The target is a bacteriocin immunity protein from Lactobacillaceae.

Target sequence: MNQTDIDREKAKNNIKKLLQQLDQTSARPAELLDIIDVLLQVYSKLDQTKEPAVLINHLINYLRSTALKGKLHFPPAEEKIIIELEILGQKAGINGNYLGGYNDKSQFYNIFEQVPYRK

Starting antibody Fv, numbered sequentially along each chain: VH: QVQLVQSGAEVKKPGASVKVSCKASGYTFTPYIMNWVRQAPRQGLEWMGMINPKAGAAFYAQKFKDRVTMTRDTSTSTVYMELSSLRSEDTAVYYCARFDTTYIRSPVDYWGQGTLVTVSS VL: DIVMTQTPLSLSVTPGQPASISCRSSESLLVWETWHDLYWYLHKPGQPPQLLIYLASLRASGVPDRFSGSGSGTDFTLKISRVEAEDVGVYYCMQRLKAPYTFGGGTKVEIK

In silico complex, binder last:
């Protein structure tokens, strides 16, 4: 298993754990639902990407921006998982050819995938 | 409440074109992909294609690719499906539909009432 | 393109008796490890298609509990535990995993 495959599986496992933690929350404001939607979408795209670290970098930028907008607080167990994903995503920024992600939810969906609208 | 209201029934001759409209109301129009589905007599449901109203981009099923054009007018929240070079086998009821499925809410599809297009000589 | 195959083509059912409709896809419809991007519709004469089941096994809003969906991978089943007069119509399975989206050929359900 090469390093890209190791990073891909580590990302998938951490996204799965984060989704399990978030599923235990009864209150789900729109921003949290947006984050959950994007976590699921990125999980399904990780098998296809040649650059998992770039995709995770974009995910984390979106997650942190959206959480700030929604004034979301993550308990320590969730925050630990998010930090592990951040470390993974930072690998994409090392070579200078990868820029921080755009904060639009639609970046994770192709033009013919429906972006879930949250009110 | 979400509504999709389609244009009325049409009778066409072979070789003509038909343009069916679907006016959306009760929701923010551009974020939601609109699908077109038809049902011909003695045939099942058949997906024709979809349009992203924000981008104005359309994806067509291969069977219709050379004869169908899907467009939208964001100022009137209306999508259009135009089918050209009509044949008798194009006689069908044509539906617009918004497939609004989310995994954590009770999903509701929204369908237009249908438009009968009859192609006869 | 994902090919959807339904059986049987038609059913004639005594009221109150169960019905079962099979749908098979040419490739797996699995998403998110445990869900399947498979939908069931009822098309009654003079009405638009009605969504009955989403993600293979979950009932859409307002759908009676006599309708249930099951299956995994490529093999799916819709069951009606007790067919009623209002259940008459043509049932379709549909995949939304990959464009072009595709329907099964349909199963006509009639009352004996």
């Amino acid at each position: 298993m090469n390093q890209t495959d190791i990073d891909r599986e580590k990302a998938k496992n951490n996204i799965k754990k984060l989704l399990q933690q978030l599923d235990q929350t009864s209150a789900r404001p729109a921003e949290l639902l947006d984050i959950i939607d994007v976590l699921l979408q990125v999980y399904s795209k990780l098998d296809q990407t040649k650059e998992p670290a770039v995709l995770i970098n974009h995910l984390i930028n979106y997650l942190r921006s959206t959480a700030l907008k929604g004034k979301l607080h993550f308990p320590p167990a969730e925050e630990k998982i998010i930090i592990e994903l951040e470390i993974l995503g930072q690998k994409a920024g090392i070579n200078g050819n990868y820029l921080g992600g755009y904060n639009d939810k639609s970046q994770f969906y192709n033009i013919f995938e429906q972006v879930p609208y949250r009110k | 409440q979400v509504q999709l209201v389609q244009s009325g029934a049409e009778v066409k001759k072979p070789g003509a074109s038909v343009k069916v409209s679907c006016k959306a109301s009760g929701y923010t129009f551009t974020p939601y992909i609109m699908n077109w589905v038809r049902q011909a007599p003695r045939q099942g449901l058949e997906w024709m294609g979809m349009i992203n109203p924000k981008a104005g981009a359309a994806f067509y099923a291969q069977k219709f690719k050379d004869r169908v054009t899907m467009t939208r007018d964001t100022s009137t929240s209306t999508v259009y499906m135009e089918l050209s070079s009509l044949r008798s086998e194009d006689t069908a009821v044509y539906y617009c539909a918004r497939f609004d499925t989310t995994y954590i809410r009770s999903p509701v599809d929204y369908w237009g009432q249908g438009t009968l297009v009859t192609v006869s000589s | 393109d994902i090919v959807m195959t339904q059986t049987p083509l038609s059913l004639s059912v005594t009221p109150g008796q169960p019905a079962s409709i099979s749908c098979r896809s040419s490739e797996s419809l699995l998403v998110w490890e445990t869900w399947h991007d498979l939908y069931w519709y009822l098309h009654k004469p003079g009405q638009p298609p009605q969504l009955l089941i989403y993600l293979a096994s979950l009932r859409a809003s307002g759908v009676p509990d006599r309708f249930s969906g099951s299956g995994s991978g490529t093999d799916f089943t819709l069951k009606i535990s007790r067919v009623e007069a209002e259940d008459v119509g043509v049932y379709y399975c549909m995949q939304r995993l990959k464009a072009p989206y595709t329907f099964g050929g349909g199963t006509k359900v009639e009352i004996k």

All structures and binding outcomes here come from computation, not from measurement.

Heavy Y32, in CDR-H1, rests against target Y117. Does the swap heavy Y32->F hurt binding?

Prediction: No, binding is essentially unchanged. Phenylalanine still meets target Y117, which suggests that the ring serves this contact without the hydroxyl. The starting design remains the parent sequence, on which the next swap is made.

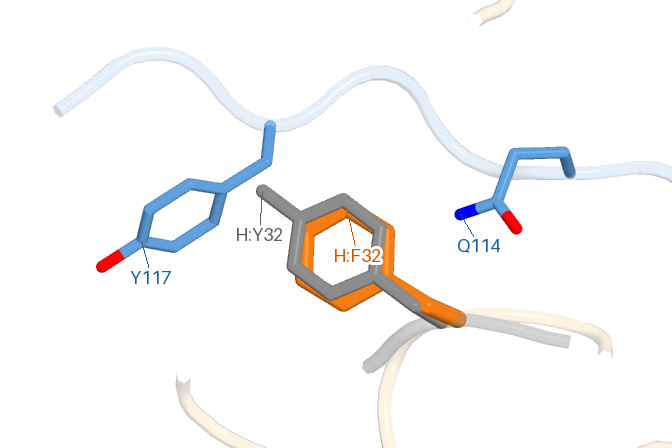
Heavy Y32->F beside target Q114 and Y117, with the old side chain gray, the new one orange and target residues blue. Throughout, dashed lines are the polar contacts of just the one model drawn; the text goes by what most predictions agree on, which may be fewer bonds.

Heavy I33, in CDR-H1, lies against target F112 and E113 and makes a backbone hydrogen bond to target Q114. Rate heavy I33->N: helps, hurts, or neutral?

Prediction: Hurts, by a large margin. No reliable bound structure emerges, so the new contacts are unknown. A polar amide is probably a poor substitute for a branched hydrocarbon beside the ring of target F112. The swap is dropped.

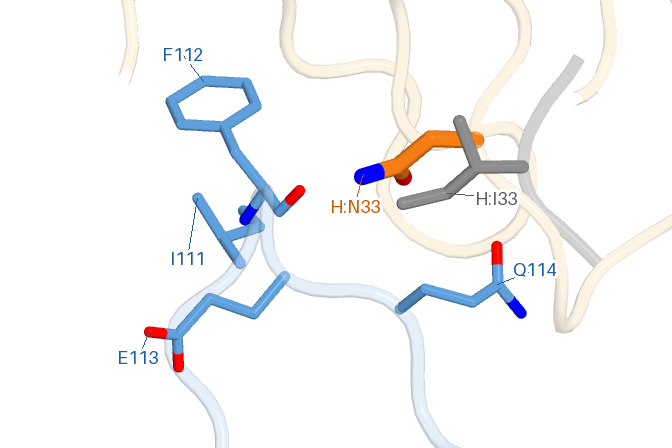
Heavy I33->N with target I111, F112, E113 and Q114.

Light W32, in CDR-L1, touches L40 on a target helix. What is the binding consequence of light W32->F?

Prediction: Enhanced binding. Phenylalanine keeps target L40 and adds target S44, while heavy I104 gains contact with target I36. The smaller ring may let the binder settle more snugly against the helix. This design becomes the parent sequence.

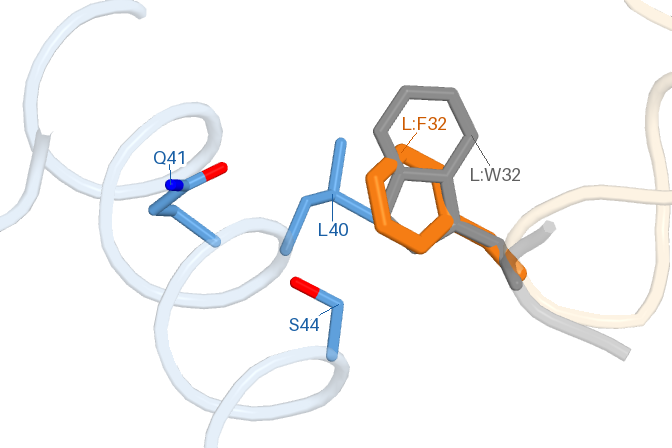
Light W32->F with target L40, Q41 and S44.

In CDR-L1, light E33 forms a salt bridge with target K16 and a hydrogen bond to target Y43, while light W35 leans on target L40. Does a design with light E33->G and light W35->L hold the target more tightly?

Prediction: Seemingly yes. Neither new residue makes a lasting target contact, so the contacts do not explain the gain. Removing a bulky tryptophan might help the loop fit, but neither swap is tested alone. Both enter the parent sequence.

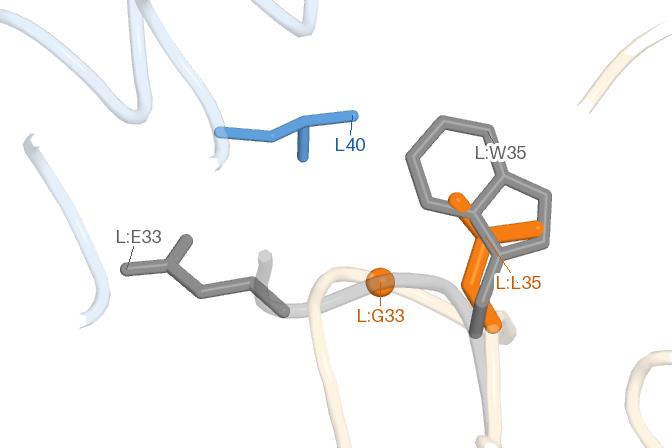
Light E33->G and W35->L near target L40, with the old binder laid onto the new pose.

Heavy P31, in CDR-H1, makes a backbone hydrogen bond to target Q114, and light G33 has no stable target contact. Imagine a design that differs from the parent sequence only by heavy P31->R and light G33->E. How would its affinity compare?

Prediction: Higher affinity. Arginine keeps the backbone bond and reaches target Y117. The restored glutamate touches target K16 and Q20, hydrogen bonding to the latter. Either set of added contacts could account for the gain, and both swaps are carried forward.

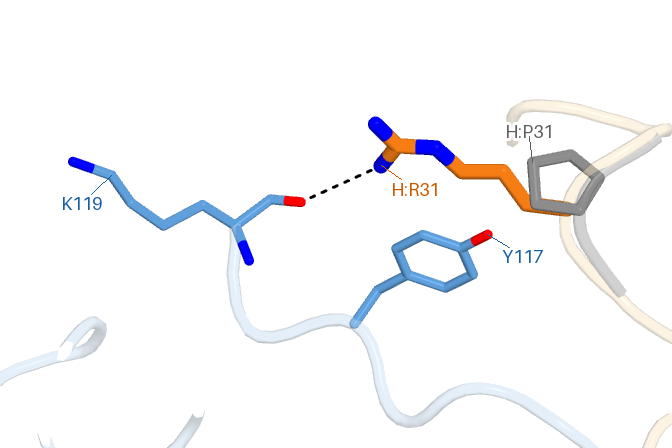
Heavy P31->R with target Y117 and K119.

Heavy Y32 now touches target Q114 and Y117, while light E33 meets target K16 and hydrogen bonds to target Q20. Do heavy Y32->H and light E33->T together hurt binding?

Prediction: No, binding stays about the same. Histidine retains only target Q114, and threonine only target K16. The lost contacts appear dispensable, although the swaps could offset each other. The parent sequence is kept.

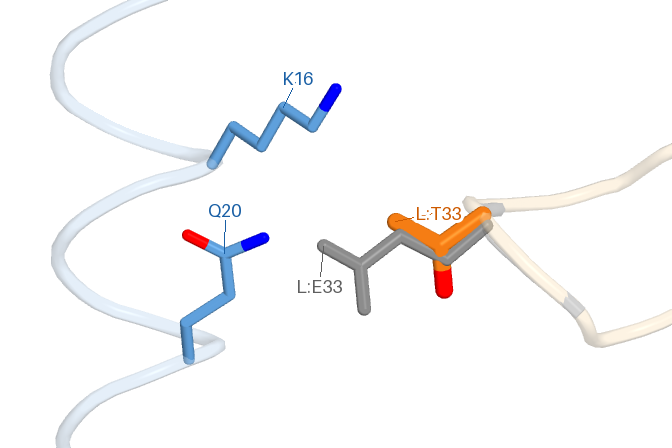
Light E33->T with target K16 and Q20.

Heavy I33 sits against target F112 and E113, and heavy A57, in CDR-H2, also touches F112. Rate heavy I33->H with heavy A57->Q: helps, hurts, or neutral?

Prediction: Hurts severely. Histidine keeps the isoleucine's contacts and even adds a hydrogen bond to the backbone of target I111. Glutamine meets target I111 instead of F112, and light E33 no longer nestles against target Q20. Target F112 plausibly prefers nonpolar neighbors, whose loss an extra hydrogen bond does not repay. Neither swap is kept.

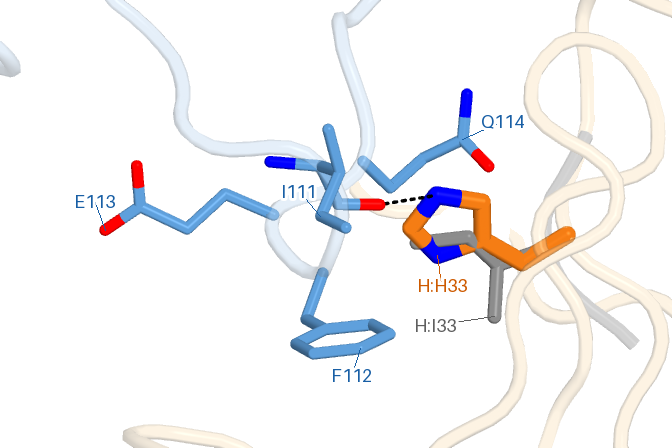
Heavy I33->H with target I111, F112, E113 and Q114.

Heavy R31 lies along target Y117 and makes a backbone hydrogen bond to target Q114. What does heavy R31->K mean for binding?

Prediction: Essentially unaltered binding. Lysine preserves both interactions, probably because it offers a similarly long, flexible, positively charged side chain. The parent sequence retains arginine.

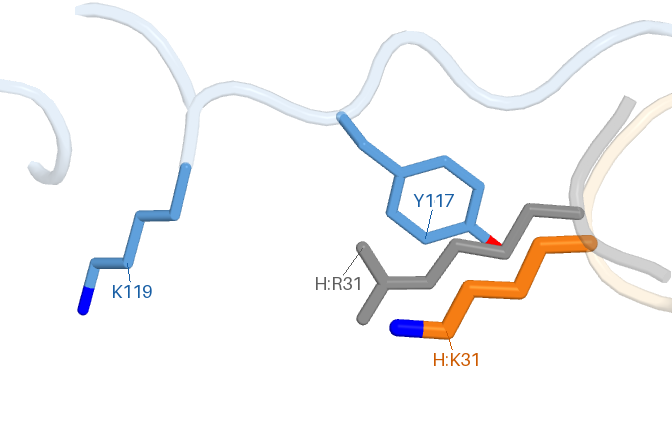
Heavy R31->K with target Y117 and K119.

Heavy I104, in CDR-H3, contacts target L33, I36 and R118. Light F32 now sits among target K16, L19, L40 and Y43. Does a design with heavy I104->V and light F32->Q hold on more tightly?

Prediction: Seemingly not; its grip loosens greatly. Valine reaches only target L33, and glutamine only target L40 and Y43. Light E33 also loses its close fit against target Q20. Thinner hydrophobic coverage of the helices is the likely cause, though each swap's share is unknown. The parent sequence stands.

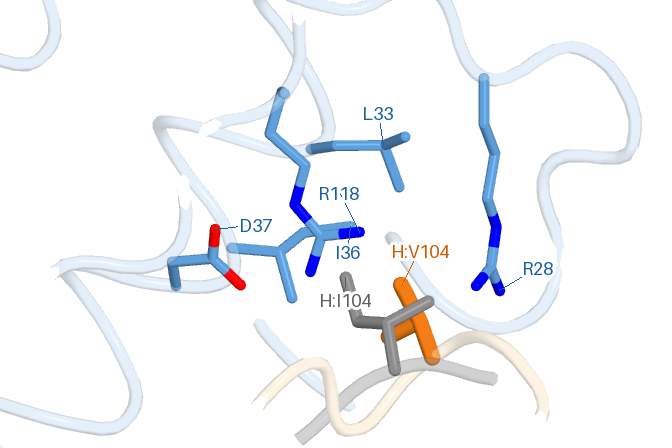
Heavy I104->V with target R28, L33, I36, D37 and R118.

Heavy R31 engages target Q114 and Y117, while heavy F99, in CDR-H3, only grazes Q114. Imagine the parent sequence with just heavy R31->D and heavy F99->L. How would its affinity compare?

Prediction: Lower affinity. Aspartate keeps both of the arginine's interactions, and leucine has no persistent target contact. Such small contact changes explain little. A short acid may suit the ring of target Y117 less well, or the phenylalanine may support its own loop. Both swaps are discarded.

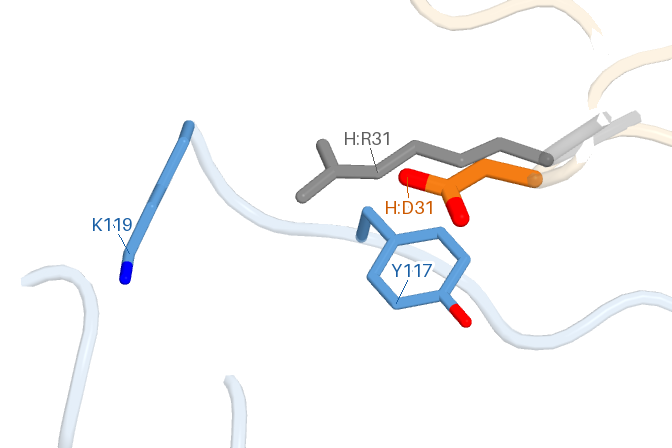
Heavy R31->D with target Y117 and K119.

The ring of light F32 is flanked by target K16, L19, L40 and Y43. Does light F32->L hurt binding?

Prediction: Yes, it hurts binding. Leucine touches the same residues, so the difference may lie in how well a flat aromatic ring fills the space. Given the earlier result with tryptophan, size and shape both seem to matter. Phenylalanine stays.

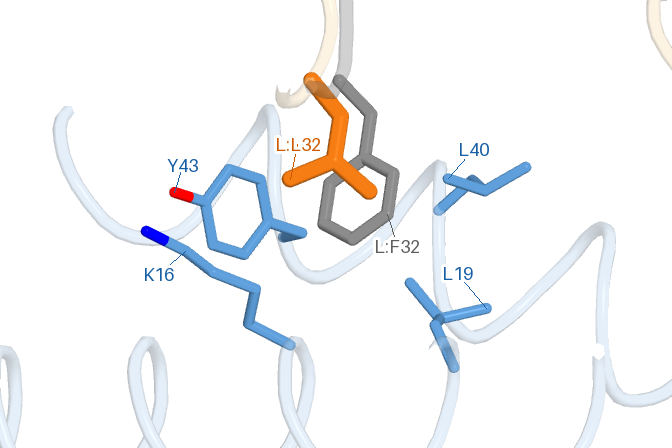
Light F32->L with target K16, L19, L40 and Y43.

Heavy I33 contacts target F112, E113 and Q114. Heavy N52, in CDR-H2, touches target I111 and hydrogen bonds to its backbone. Rate heavy I33->W with heavy N52->Y: helps, hurts, or neutral?

Prediction: Hurts greatly. The binder cannot be placed on the target with confidence. Two large rings probably crowd this target loop, and the amide that bonds to its backbone is gone. The parent sequence is unchanged.

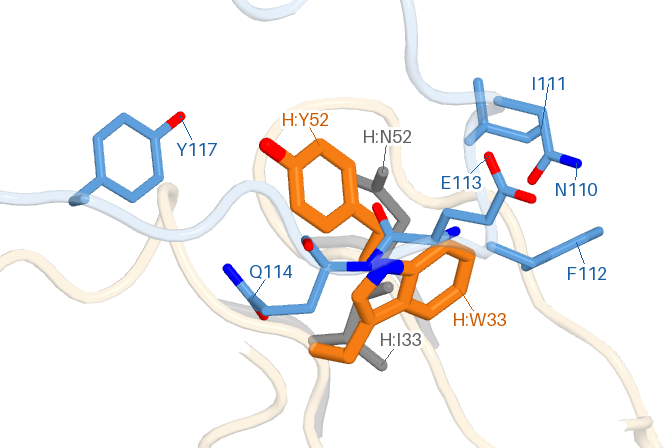
Heavy I33->W and N52->Y laid onto the parent's pose, with target N110 through Q114 and Y117.

Heavy F59, in CDR-H2, presses against target F112, while heavy D100, in CDR-H3, has no consistent target partner. What is the binding consequence of heavy F59->R with heavy D100->V?

Prediction: Reduced binding. Arginine still meets target F112, and valine finds no regular partner. Heavy Y103 gains a backbone hydrogen bond to target R118, but heavy I104 loses target L33 and I36. The cost could come from losing an aromatic pairing or from a shift in CDR-H3. Neither swap is carried forward.

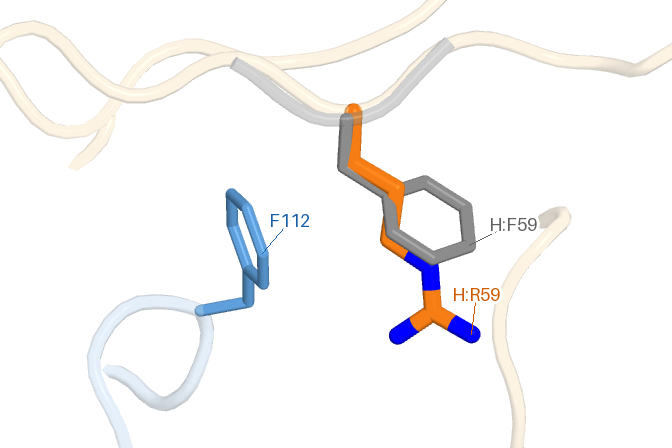
Heavy F59->R with target F112.

Heavy R31 contacts target Q114 and Y117, and heavy A58, in CDR-H2, just brushes target F112. Does a design with heavy R31->L and heavy A58->F grip the target more tightly?

Prediction: Seemingly not; its grip loosens. Leucine preserves the arginine's contacts, phenylalanine still only skims target F112, and heavy A57 gains target I111. These contacts offer no clear reason for the decline. The parent sequence is retained.

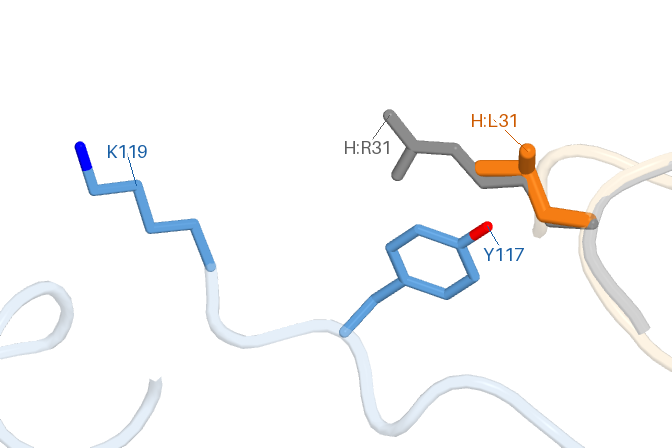
Heavy R31->L with target Y117 and K119.

Heavy N52 hydrogen bonds to the backbone of target I111, and heavy Y103, in CDR-H3, rests on target L40. Imagine a design differing only by heavy N52->F and heavy Y103->L. How would its affinity compare with that of the parent sequence?

Prediction: Much lower affinity, with no dependable bound structure. A phenylalanine side chain cannot supply the asparagine's hydrogen bond, and leucine may cover target L40 less well. Both designs with a ring at heavy 52 fare very poorly, although each carries a second swap. These swaps are dropped.

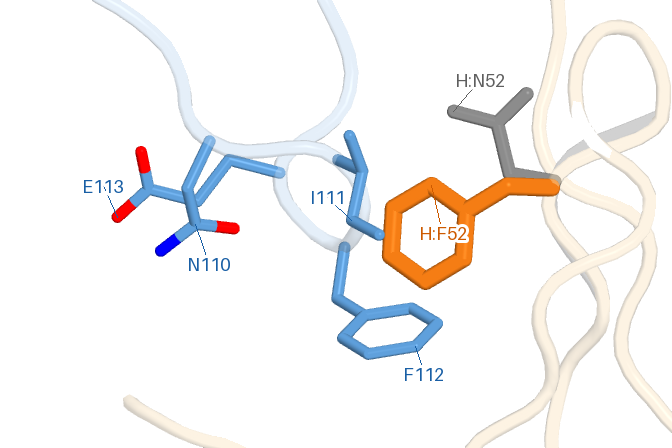
Heavy N52->F laid onto the parent's pose, with target N110, I111, F112 and E113.

The best design overall carries heavy P31->R, light W32->F and light W35->L, with light E33 back as it began. It is predicted to bind far better than the start, and its interface is modelled with confidence.

Final sequence: VH: QVQLVQSGAEVKKPGASVKVSCKASGYTFTRYIMNWVRQAPRQGLEWMGMINPKAGAAFYAQKFKDRVTMTRDTSTSTVYMELSSLRSEDTAVYYCARFDTTYIRSPVDYWGQGTLVTVSS VL: DIVMTQTPLSLSVTPGQPASISCRSSESLLVFETLHDLYWYLHKPGQPPQLLIYLASLRASGVPDRFSGSGSGTDFTLKISRVEAEDVGVYYCMQRLKAPYTFGGGTKVEIK

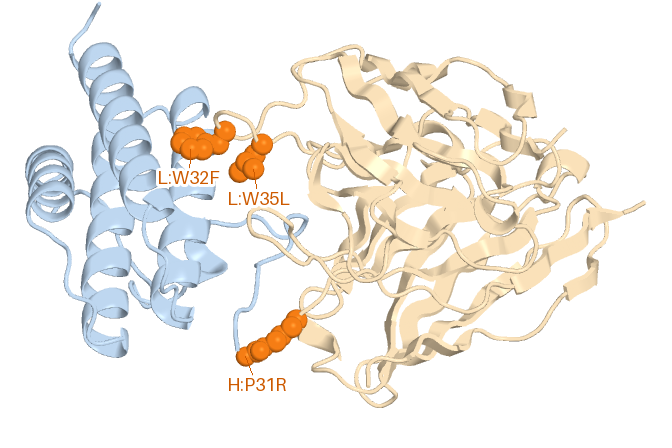
The whole final complex, with the target pale blue, the binder pale orange and side chains that differ from the start as orange spheres.

The predictions favor a binder that covers two hydrophobic patches. At the target loop bearing I111 and F112, heavy I33, M50, A57 and F59 surround the target's ring, while heavy N52 bonds to the backbone of target I111. This site appears to want a branched nonpolar residue at heavy 33 and, on the evidence of paired swaps, a small amide at heavy 52, a small side chain at heavy 57 and an aromatic one at heavy 59. On the target helices, light 32 does best as phenylalanine, alongside the ring of heavy Y103 and the full reach of isoleucine at heavy 104.

Near target Q114 and Y117, the predictions favor arginine or lysine at heavy 31 and tolerate other rings at heavy 32. Light 33 seems to need no particular charge, and light 35 accepts leucine. The changes to avoid are polar or bulky replacements around target I111 and F112, and smaller or more polar side chains at the main hydrophobic contacts with the helices. Keeping the same contact partners, or even adding a hydrogen bond, does not ensure that predicted affinity survives.